# Fitting an antibody to the helices of SypF

An asparagine on one helix of SypF, a signal transduction histidine kinase from Vibrio ishigakensis, is the hub of this binding site. Our starting antibody Fv reaches it with hydrogen bonds and lays an aromatic ring against it. Every structure and binding outcome here is computed, not measured.

Target: MIKHRLMNMIQQDEPPKDSSSESNKERAHMSDSLIDTQVLDQMVADTSAEVLPMLIDAFLEESATRMSEIESALTTQDVKLLEFESHTLGSTALAMGARSLGNLSRAVEAHCINGQLEQAFSKGANLPPLLIQTRDALEEHKNSL

Starting design: VH: QVQLVQSGAEVKKPGSSVKVSCKASGGTDDDNRFSWVRQAPGQGLEWMGWINAEFVFSNYAQKFQGRVIITADESSNTAYMELNSLKSEDTAVYYCAKDGIFPDFSSGNAIVVVLDIWGQGTMVTVSS VL: DIVLTQTPLSLPVSLGDQASISCRSSQSLLQSNGNSNLHWYLQKPGQSPKLLIYKVSNRASGVPDRFSGSGSGTDFTLKISRVEAEDLGVYFCSQTTLTLDITFGAGTKLELK

The two are predicted to dock like this:
């Protein structure tokens, strides 16, 4: 499929900054989860168990500002604001194991950089609902600690 | 021109589940969001939710949260809607729909999310 | 949660009449840029719904200019300047939030007297 081939080319041109050693075979059916808890487990192993709730709280606080700015960028067609917010959100999402949010944010940022405005705003429209779901998943994870 | 073809009519007993498919064909690089809307006989339209197949996440109407599962297979360009714990009031025609993209040169909105392309509908009858 | 209230629920007409259908939102749909994501669909008997008007006043492809939409904030109107037989059916207003939640009005049946 031309569409499938294009998506693979985009992913290969923008390799993940925080790639993990996670096995793709073990994660074949992980599309149901918004949060990769192996990323969070490694964060705890590298720091301490007390750090994770604090980082989740920081993400929840910061992402409320990202949400507001992204909504503004979408409604006003501000491509520079959308690029900046997508970049920031992508980095923090991937660091927290939020793969779907991180991948979407990176794709939106790439479209902004490449001047592909229709694709940037079309995909960007998905950022608010996915961010809400990601925040909820992280809060639920924090509450289970 | 994108076309949506849905699976055939189904008759189900209360308490069971139904899974309806919706295959998109004839399009080019478009947004991979599929919405599901149902219509009980003689009644209005009721949005159930959507899936973004590219980034694999779903958004559900509150009424259906916990009973509906919307999935997609990007390789076959097919979306699915599964409704669990069926009741007689779930008897309806179930539609899939996809967004149209409308360039808007005169407003501050680049993209308008509207259900421009609709499947033919799938009748699901729930009776004992 | 946004509720769209359509009036009337049934609108009997003669061919050639002007028709007017109202959609009222429980919350303002006005965005910061002055636009509203309020749409209209027509469902003819035995058919799937079809998009008629998007973003208050923009006609979808192939929609005749006898259809027009207007309104702002909470109050929106669809007008048909001269009703034709192919215009009969059920009209639904709809809205889409920035988080892509969708709701429909209950519908207005345009039917012959």
């Amino acid at each position: 499929m031309i569409k499938h081939r294009l998506m693979n080319m985009i992913q290969q041109d923008e390799p993940p900054k925080d790639s993990s050693s996670e096995s793709n075979k073990e994660r074949a059916h992980m599309s149901d989860s918004l949060i990769d808890t192996q990323v969070l487990d490694q964060m705890v192993a590298d720091t301490s168990a007390e750090v994770l709730p604090m980082l989740i709280d920081a993400f929840l606080e910061e992402s409320a500002t990202r949400m507001s700015e992204i909504e503004s960028a979408l409604t006003t067609q501000d491509v520079k604001l959308l690029e900046f917010e997508s970049h920031t959100l992508g980095s923090t999402a991937l660091a927290m194991g939020a793969r779907s949010l991180g991948n979407l944010s990176r794709a939106v940022e790439a479209h902004c950089i490449n001047g592909q405005l229709e694709q940037a705003f079309s995909k960007g429209a998905n950022l608010p609902p996915l961010l809400i779901q990601t925040r909820d998943a992280l809060e639920e994870h924090k509450n289970s600690l | 021109q994108v076309q949506l073809v849905q699976s055939g009519a189904e008759v189900k007993k209360p308490g069971s589940s139904v899974k309806v498919s919706c295959k998109a064909s004839g399009g080019t690089d478009d947004d991979n969001r599929f919405s599901w809307v149902r219509q009980a006989p003689g009644q209005g339209l009721e949005w159930m939710g959507w899936i973004n197949a590219e980034f694999v996440f779903s958004n559900y109407a509150q009424k259906f949260q916990g009973r509906v599962i919307i999935t997609a297979d990007e390789s076959s360009n097919t979306a699915y809607m599964e409704l669990n714990s069926l009741k007689s009031e779930d008897t309806a025609v179930y539609y899939c729909a996809k967004d149209g993209i409308f360039p808007d040169f005169s407003s501050g909105n680049a993209i308008v999310v509207v259900l421009d392309i609709w499947g033919q509908g799938t009748m699901v009858t729930v009776s004992s | 949660d946004i509720v769209l209230t359509q009036t009337p629920l049934s609108l009997p007409v003669s061919l050639g009449d002007q028709a007017s259908i109202s959609c009222r939102s429980s919350q303002s749909l006005l965005q910061s840029n002055g636009n509203s994501n309020l749409h209209w669909y027509l469902q003819k008997p035995g058919q799937s719904p079809k998009l008629l008007i998007y973003k208050v006043s923009n006609r979808a492809s192939g929609v005749p200019d006898r259809f027009s939409g207007s309104g702002s904030g909470t109050d929106f109107t669809l007008k048909i300047s001269r009703v034709e037989a192919e215009d009969l059916g059920v009209y639904f207003c709809s809205q889409t939030t920035l988080t892509l939640d969708i709701t429909f009005g209950a519908g207005t049946k345009l039917e012959l007297k």

H: and L: mark the antibody's heavy and light chains, each numbered sequentially, and unprefixed residues belong to the target. The asparagine is Asn126, held by H:Arg33, H:Asn52 and H:Phe57. Each candidate makes one or more swaps in the incumbent, the best design so far.

## 1. Glutamine in CDR-H2

The predicted verdict on H:Phe55 to Gln is strongly detrimental. The phenylalanine lies against Asn103, Leu104, Ala107 and Lys123, with a backbone hydrogen bond to Ser100. With glutamine, no reliable bound structure emerges. A flexible, polar amide is probably a poor substitute for a ring on this partly hydrophobic patch.

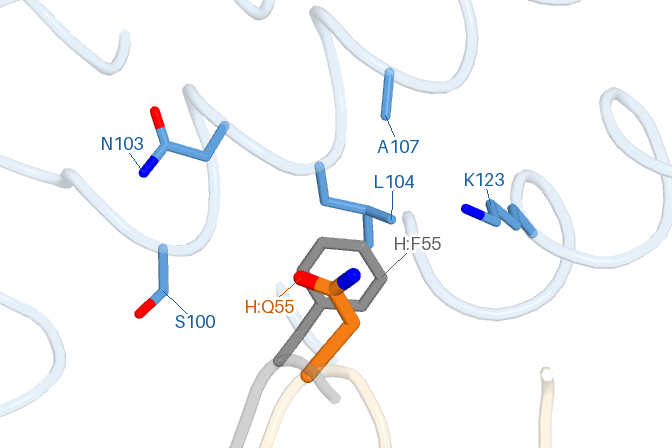
H:Phe55 to Gln, with the old side chain gray, the new one orange, and target residues Ser100, Asn103, Leu104, Ala107 and Lys123 blue. Each close-up shows one of several predicted models, with close polar atoms joined by dashes; the text follows the consensus of the predictions, so the two can differ.

## 2. Glycine in CDR-L3

Versus the incumbent, L:Leu100 to Gly is predicted to bind better. Leucine rests on Pro129, whereas glycine makes no lasting contact. The antibody shifts, bringing H:Pro103 onto Phe121 and H:Asn109 onto Gln77, which also gains a backbone hydrogen bond from H:Ala110. Removing bulk may let CDR-H3 settle closer. The swap is kept.

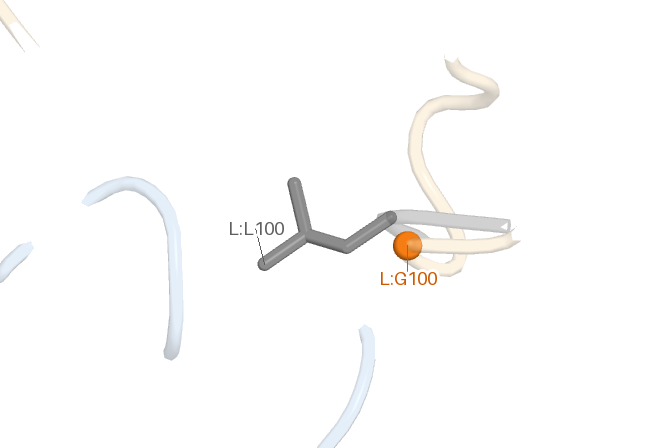
L:Leu100 to Gly, with the old binder laid onto the new pose and no target residue near enough to draw.

## 3. Isoleucine in CDR-H2, glycine in CDR-L1

When H:Val56 to Ile and L:Asn33 to Gly enter the incumbent, predicted binding improves. Valine only grazes Ser100, while the larger isoleucine lies against the target's Ser31. Glycine gives up asparagine's hydrogen bond to the Thr75 backbone. The new packing may outweigh that loss, but neither swap is tested alone. Both carry forward.

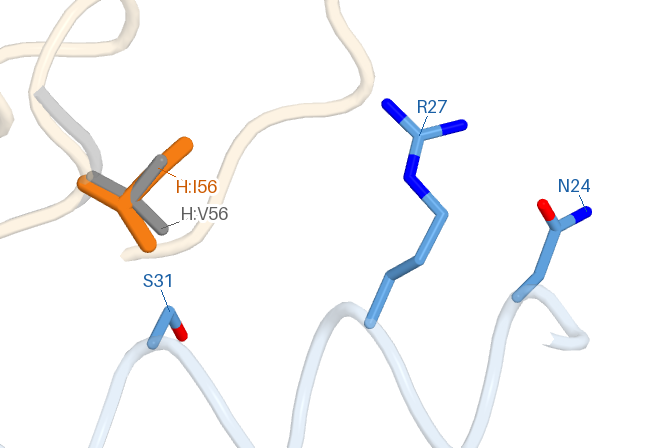
H:Val56 to Ile beside target residues Asn24, Arg27 and Ser31.

## 4. Tyrosine in CDR-H3

For H:Pro103 to Tyr, the computed verdict is strongly detrimental. Proline sits against Glu118 and Phe121. Tyrosine keeps Phe121, reaches Gln77 and hydrogen bonds to the Leu74 backbone. But the antibody moves, separating H:Trp50 from Pro129 and breaking the bonds from H:Asn52 to Asn126 and H:Ala110 to Gln77. Accommodating the large ring seems to cost more than it earns.

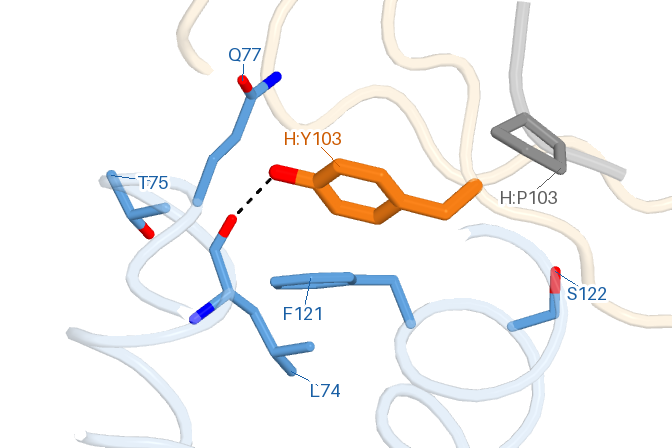
H:Pro103 to Tyr near Leu74, Gln77 and Phe121, with the old binder laid onto the new pose.

## 5. Swaps across three loops

H:Phe55 to Ile, H:Asn109 to Tyr, L:Gln31 to Thr and L:Ser32 to Glu together are expected to bind far worse than the incumbent. Isoleucine retains only Leu104 from the phenylalanine's patch. Tyrosine leaves Thr76 and Gln77 for Phe121, which H:Pro103 loses. Threonine stays on Thr75, and glutamate gains a hydrogen bond to Ser72. The missing H:Phe55 ring is a plausible culprit, though this candidate cannot isolate it.

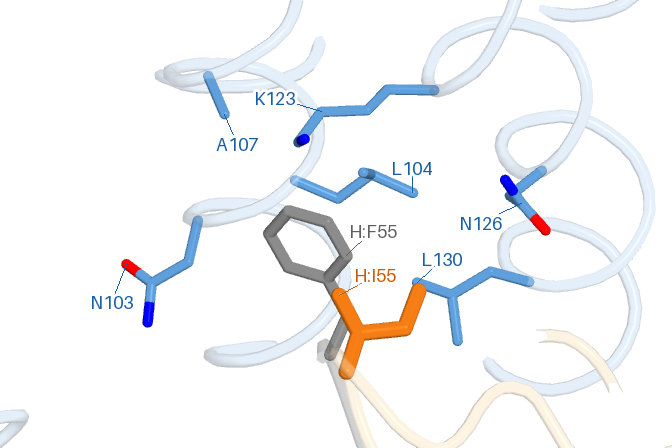
H:Phe55 to Ile among Asn103, Leu104, Ala107, Lys123, Asn126 and Leu130.

## 6. Tyrosine and threonine near Gln77

With H:Asp104 to Tyr and H:Ala110 to Thr, modelled binding declines sharply. Tyrosine, like aspartate, only brushes Gln77. Threonine skims Leu74, Thr75 and Gln77 without alanine's backbone hydrogen bond, and neighboring loop residues lose packing on Gln77, Phe121 and Ser122. The added bulk may unseat CDR-H3.

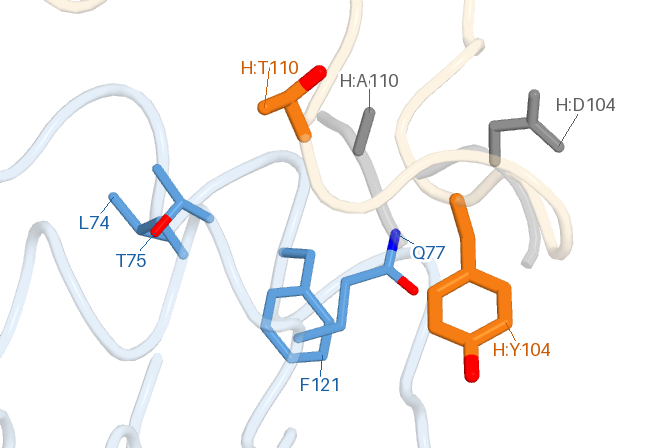
H:Ala110 to Thr and H:Asp104 to Tyr near Leu74, Thr75, Gln77 and Phe121.

## 7. Swaps across four loops

The predicted verdict on H:Ser58 to Tyr, H:Ala110 to Pro, L:Ser32 to Val and L:Thr99 to Ile is strongly detrimental. In the incumbent, H:Ser58 and H:Ala110 make backbone hydrogen bonds to Gln133 and Gln77, L:Ser32 grazes Thr75 and Thr76, and L:Thr99 meets Ile132. Proline restricts the backbone and lacks an amide hydrogen, which could matter, but without a trustworthy model of this complex the cause stays open.

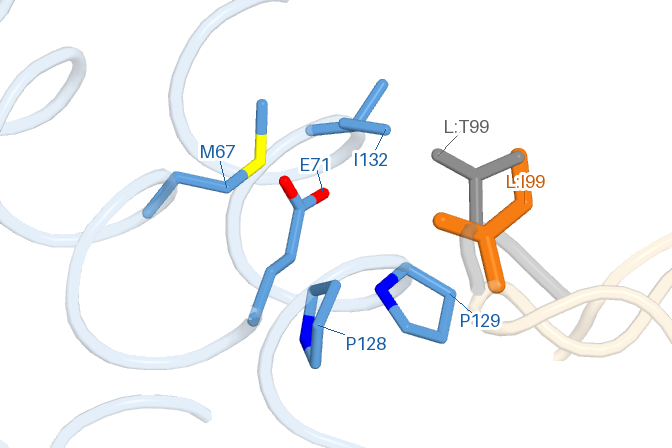
L:Thr99 to Ile near Met67, Glu71, Pro128, Pro129 and Ile132.

## 8. Aliphatic side chains in CDR-H3

Versus the incumbent, H:Gly108 to Val with H:Asn109 to Leu is predicted to bind worse. Valine, like glycine, hardly reaches the target. Leucine trades asparagine's packing on Thr76 and Gln77 for glancing contacts, although H:Asp104 gains a backbone hydrogen bond to Gln77. Greasy side chains may suit this polar stretch poorly, or the loop may need glycine's flexibility.

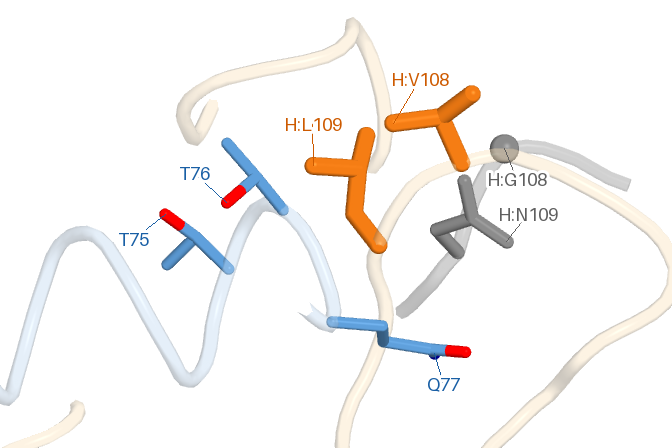
H:Asn109 to Leu and H:Gly108 to Val beside Thr75, Thr76 and Gln77.

## 9. Both CDR3 loops

When H:Ile101 to Val, H:Pro103 to Lys, H:Ala110 to Pro and L:Leu98 to Ala are introduced, predicted binding declines. Valine meets Glu118 instead of Ser122, lysine finds no stable partner, and the new proline leaves Gln77 for Leu117, Glu118 and Phe121. Alanine loses leucine's packing on Glu71 and Thr75. The antibody also shifts and H:Asn52 releases Asn126, so the cost may be spread widely.

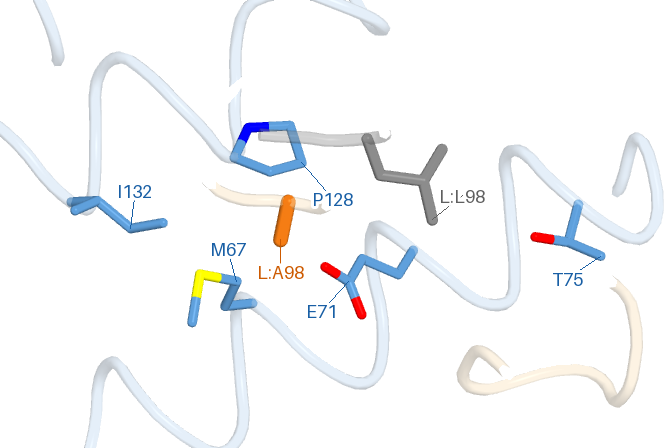
L:Leu98 to Ala near Met67, Glu71, Thr75, Pro128 and Ile132.

## 10. Isoleucine at H:55

Taken alone, H:Phe55 to Ile is computed to be strongly detrimental. The ring's broad packing and the backbone bond to Ser100 give way to faint contact with Leu104 and Leu130. This swap is thus enough to produce a large drop like candidate 5's. Since both glutamine and isoleucine fall short, the patch probably needs a broad, flat side chain as well as a hydrophobic one.

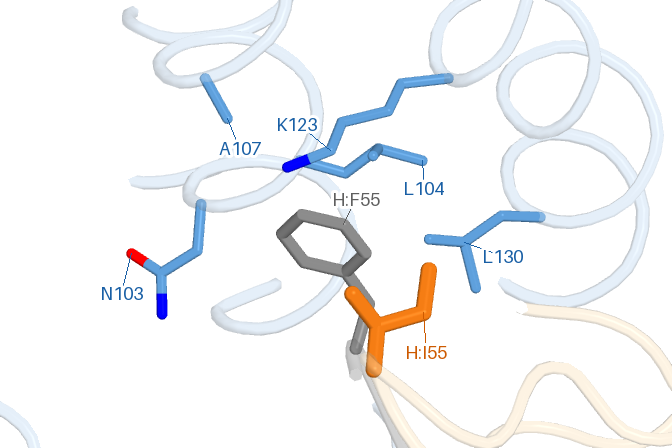
H:Phe55 to Ile beside Asn103, Leu104, Ala107, Lys123 and Leu130.

## 11. Leucine at H:57

Against the incumbent, H:Phe57 to Leu is expected to bind far worse. Phenylalanine spans Asn126 and Leu130, while leucine holds only Leu130. The pose changes, and H:Phe55 loses Ser100, Asn103 and Ala107. One ring apparently helps position the other.

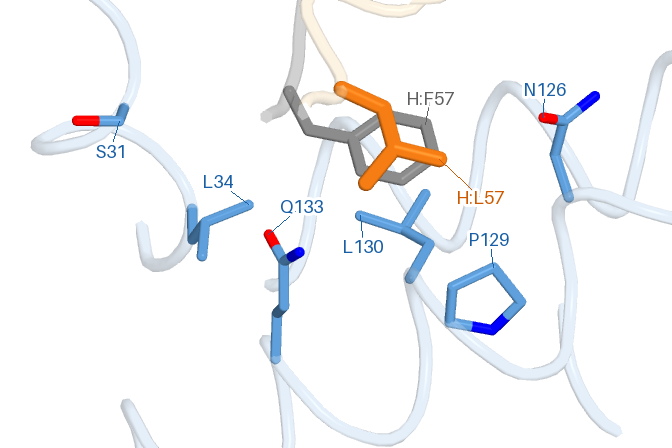
H:Phe57 to Leu near Asn126, Pro129, Leu130 and Gln133.

## 12. Charged and aliphatic swaps

When H:Ala110 to Arg, H:Val113 to Leu, L:Gln31 to Asp and L:Leu98 to Ile join the incumbent, modelled binding improves. Arginine lies along Thr76 and Gln77 and hydrogen bonds to the Thr76 backbone, a plausible fit because helix ends often expose carbonyls. Leucine reaches Ser122, where the shorter valine has no lasting contact. Aspartate stays on Thr75, and isoleucine keeps Glu71 while exchanging Thr75 for Leu74.

In the shifted pose, H:Ile111 takes over the backbone bond to Gln77 and H:Phe57 gains Pro129, while H:Pro103 leaves Glu118 and Phe121. No single swap can claim the credit, and all four carry forward.

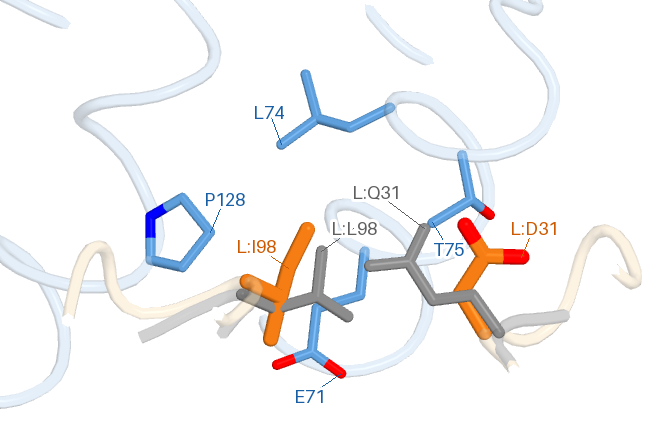
L:Leu98 to Ile and L:Gln31 to Asp near Glu71, Leu74, Thr75 and Pro128, with the old binder laid onto the new pose.

## 13. Charged and aromatic swaps

For H:Glu54 to Asp, H:Ser58 to His, H:Leu113 to Lys and L:Ser32 to Tyr, the predicted verdict is strongly detrimental. The old residues supply, respectively, a salt bridge to Lys123, a backbone bond to Gln133, packing on Ser122 and a hydrogen bond to Thr75. A shorter acid might miss Lys123, and larger side chains might crowd the interface, but no dependable pose is available to tell.

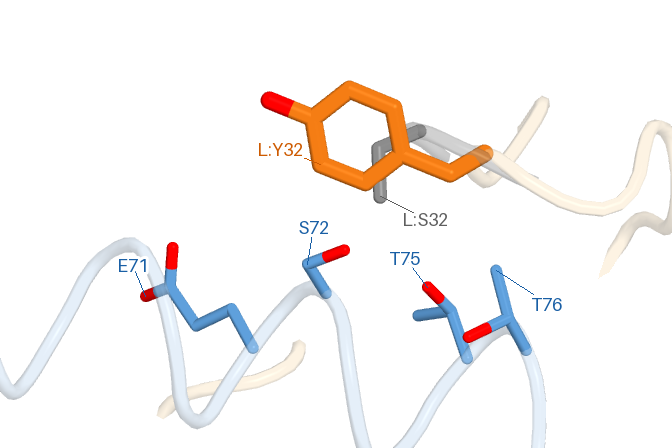
L:Ser32 to Tyr beside Glu71, Ser72, Thr75 and Thr76.

## 14. Smaller side chains in the heavy chain

Versus the incumbent, H:Phe57 to Ala with H:Arg110 to Ser is predicted to bind far worse. The swaps remove the ring covering Asn126, Pro129 and Leu130 and the long side chain along Thr76 and Gln77, and no convincing complex results. Candidate 11 suggests that losing the ring could suffice, leaving serine's share unknown.

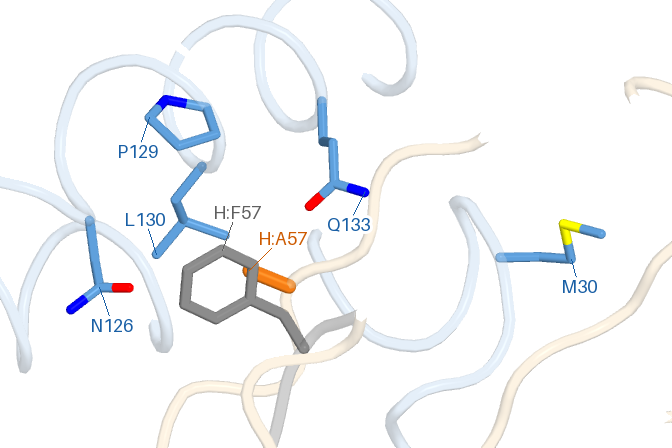
H:Phe57 to Ala near Met30, Asn126, Pro129, Leu130 and Gln133.

## What SypF wants from a binder

Candidate 12 is the best design overall, with a confidently modelled interface and far better predicted binding than the start. It combines its own swaps with L:Leu100 to Gly, H:Val56 to Ile and L:Asn33 to Gly.

Final design: VH: QVQLVQSGAEVKKPGSSVKVSCKASGGTDDDNRFSWVRQAPGQGLEWMGWINAEFIFSNYAQKFQGRVIITADESSNTAYMELNSLKSEDTAVYYCAKDGIFPDFSSGNRIVLVLDIWGQGTMVTVSS VL: DIVLTQTPLSLPVSLGDQASISCRSSQSLLDSGGNSNLHWYLQKPGQSPKLLIYKVSNRASGVPDRFSGSGSGTDFTLKISRVEAEDLGVYFCSQTTITGDITFGAGTKLELK

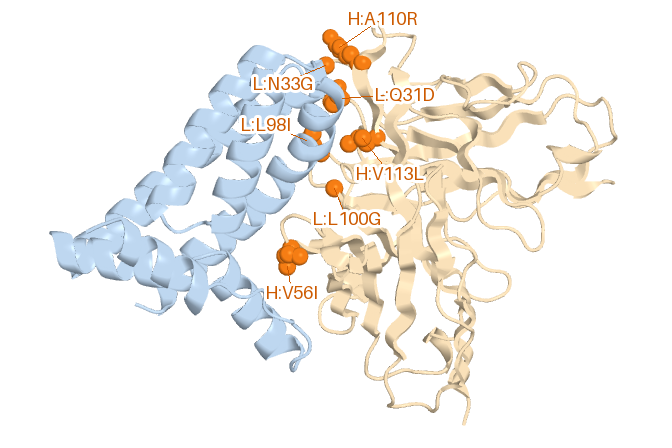
The final complex, with the target pale blue, the binder pale orange and side chains that differ from the start as orange spheres.

The predictions most clearly favor aromatic rings in CDR-H2: H:Phe55 on Asn103, Leu104 and Ala107, and H:Phe57 on Asn126, Pro129 and Leu130. Around them, the best design keeps H:Arg33 and H:Asn52 bonded to Asn126, H:Glu54 paired with Lys123, H:Trp50 on Pro129 and H:Ser58 bonded to Gln133, though none of these is tested alone.

In CDR-H3, they favor hydrogen bonding to Thr76 and Gln77, through H:Arg110 and the loop backbone, with aliphatic H:Ile101, H:Ile111 and H:Leu113 covering the helix from Leu117 to Ser122. In the light chain, they prefer glycine to leucine at L:100, and the best design places small polar residues on Thr75 and L:Ile98 on Glu71 and Leu74.

They disfavor smaller, nonaromatic replacements for either phenylalanine, tyrosine at H:103, and paired aliphatic swaps at H:108 and H:109. On this surface, a new contact appears to be worth little if it pulls CDR-H2 away from the helices around Asn126.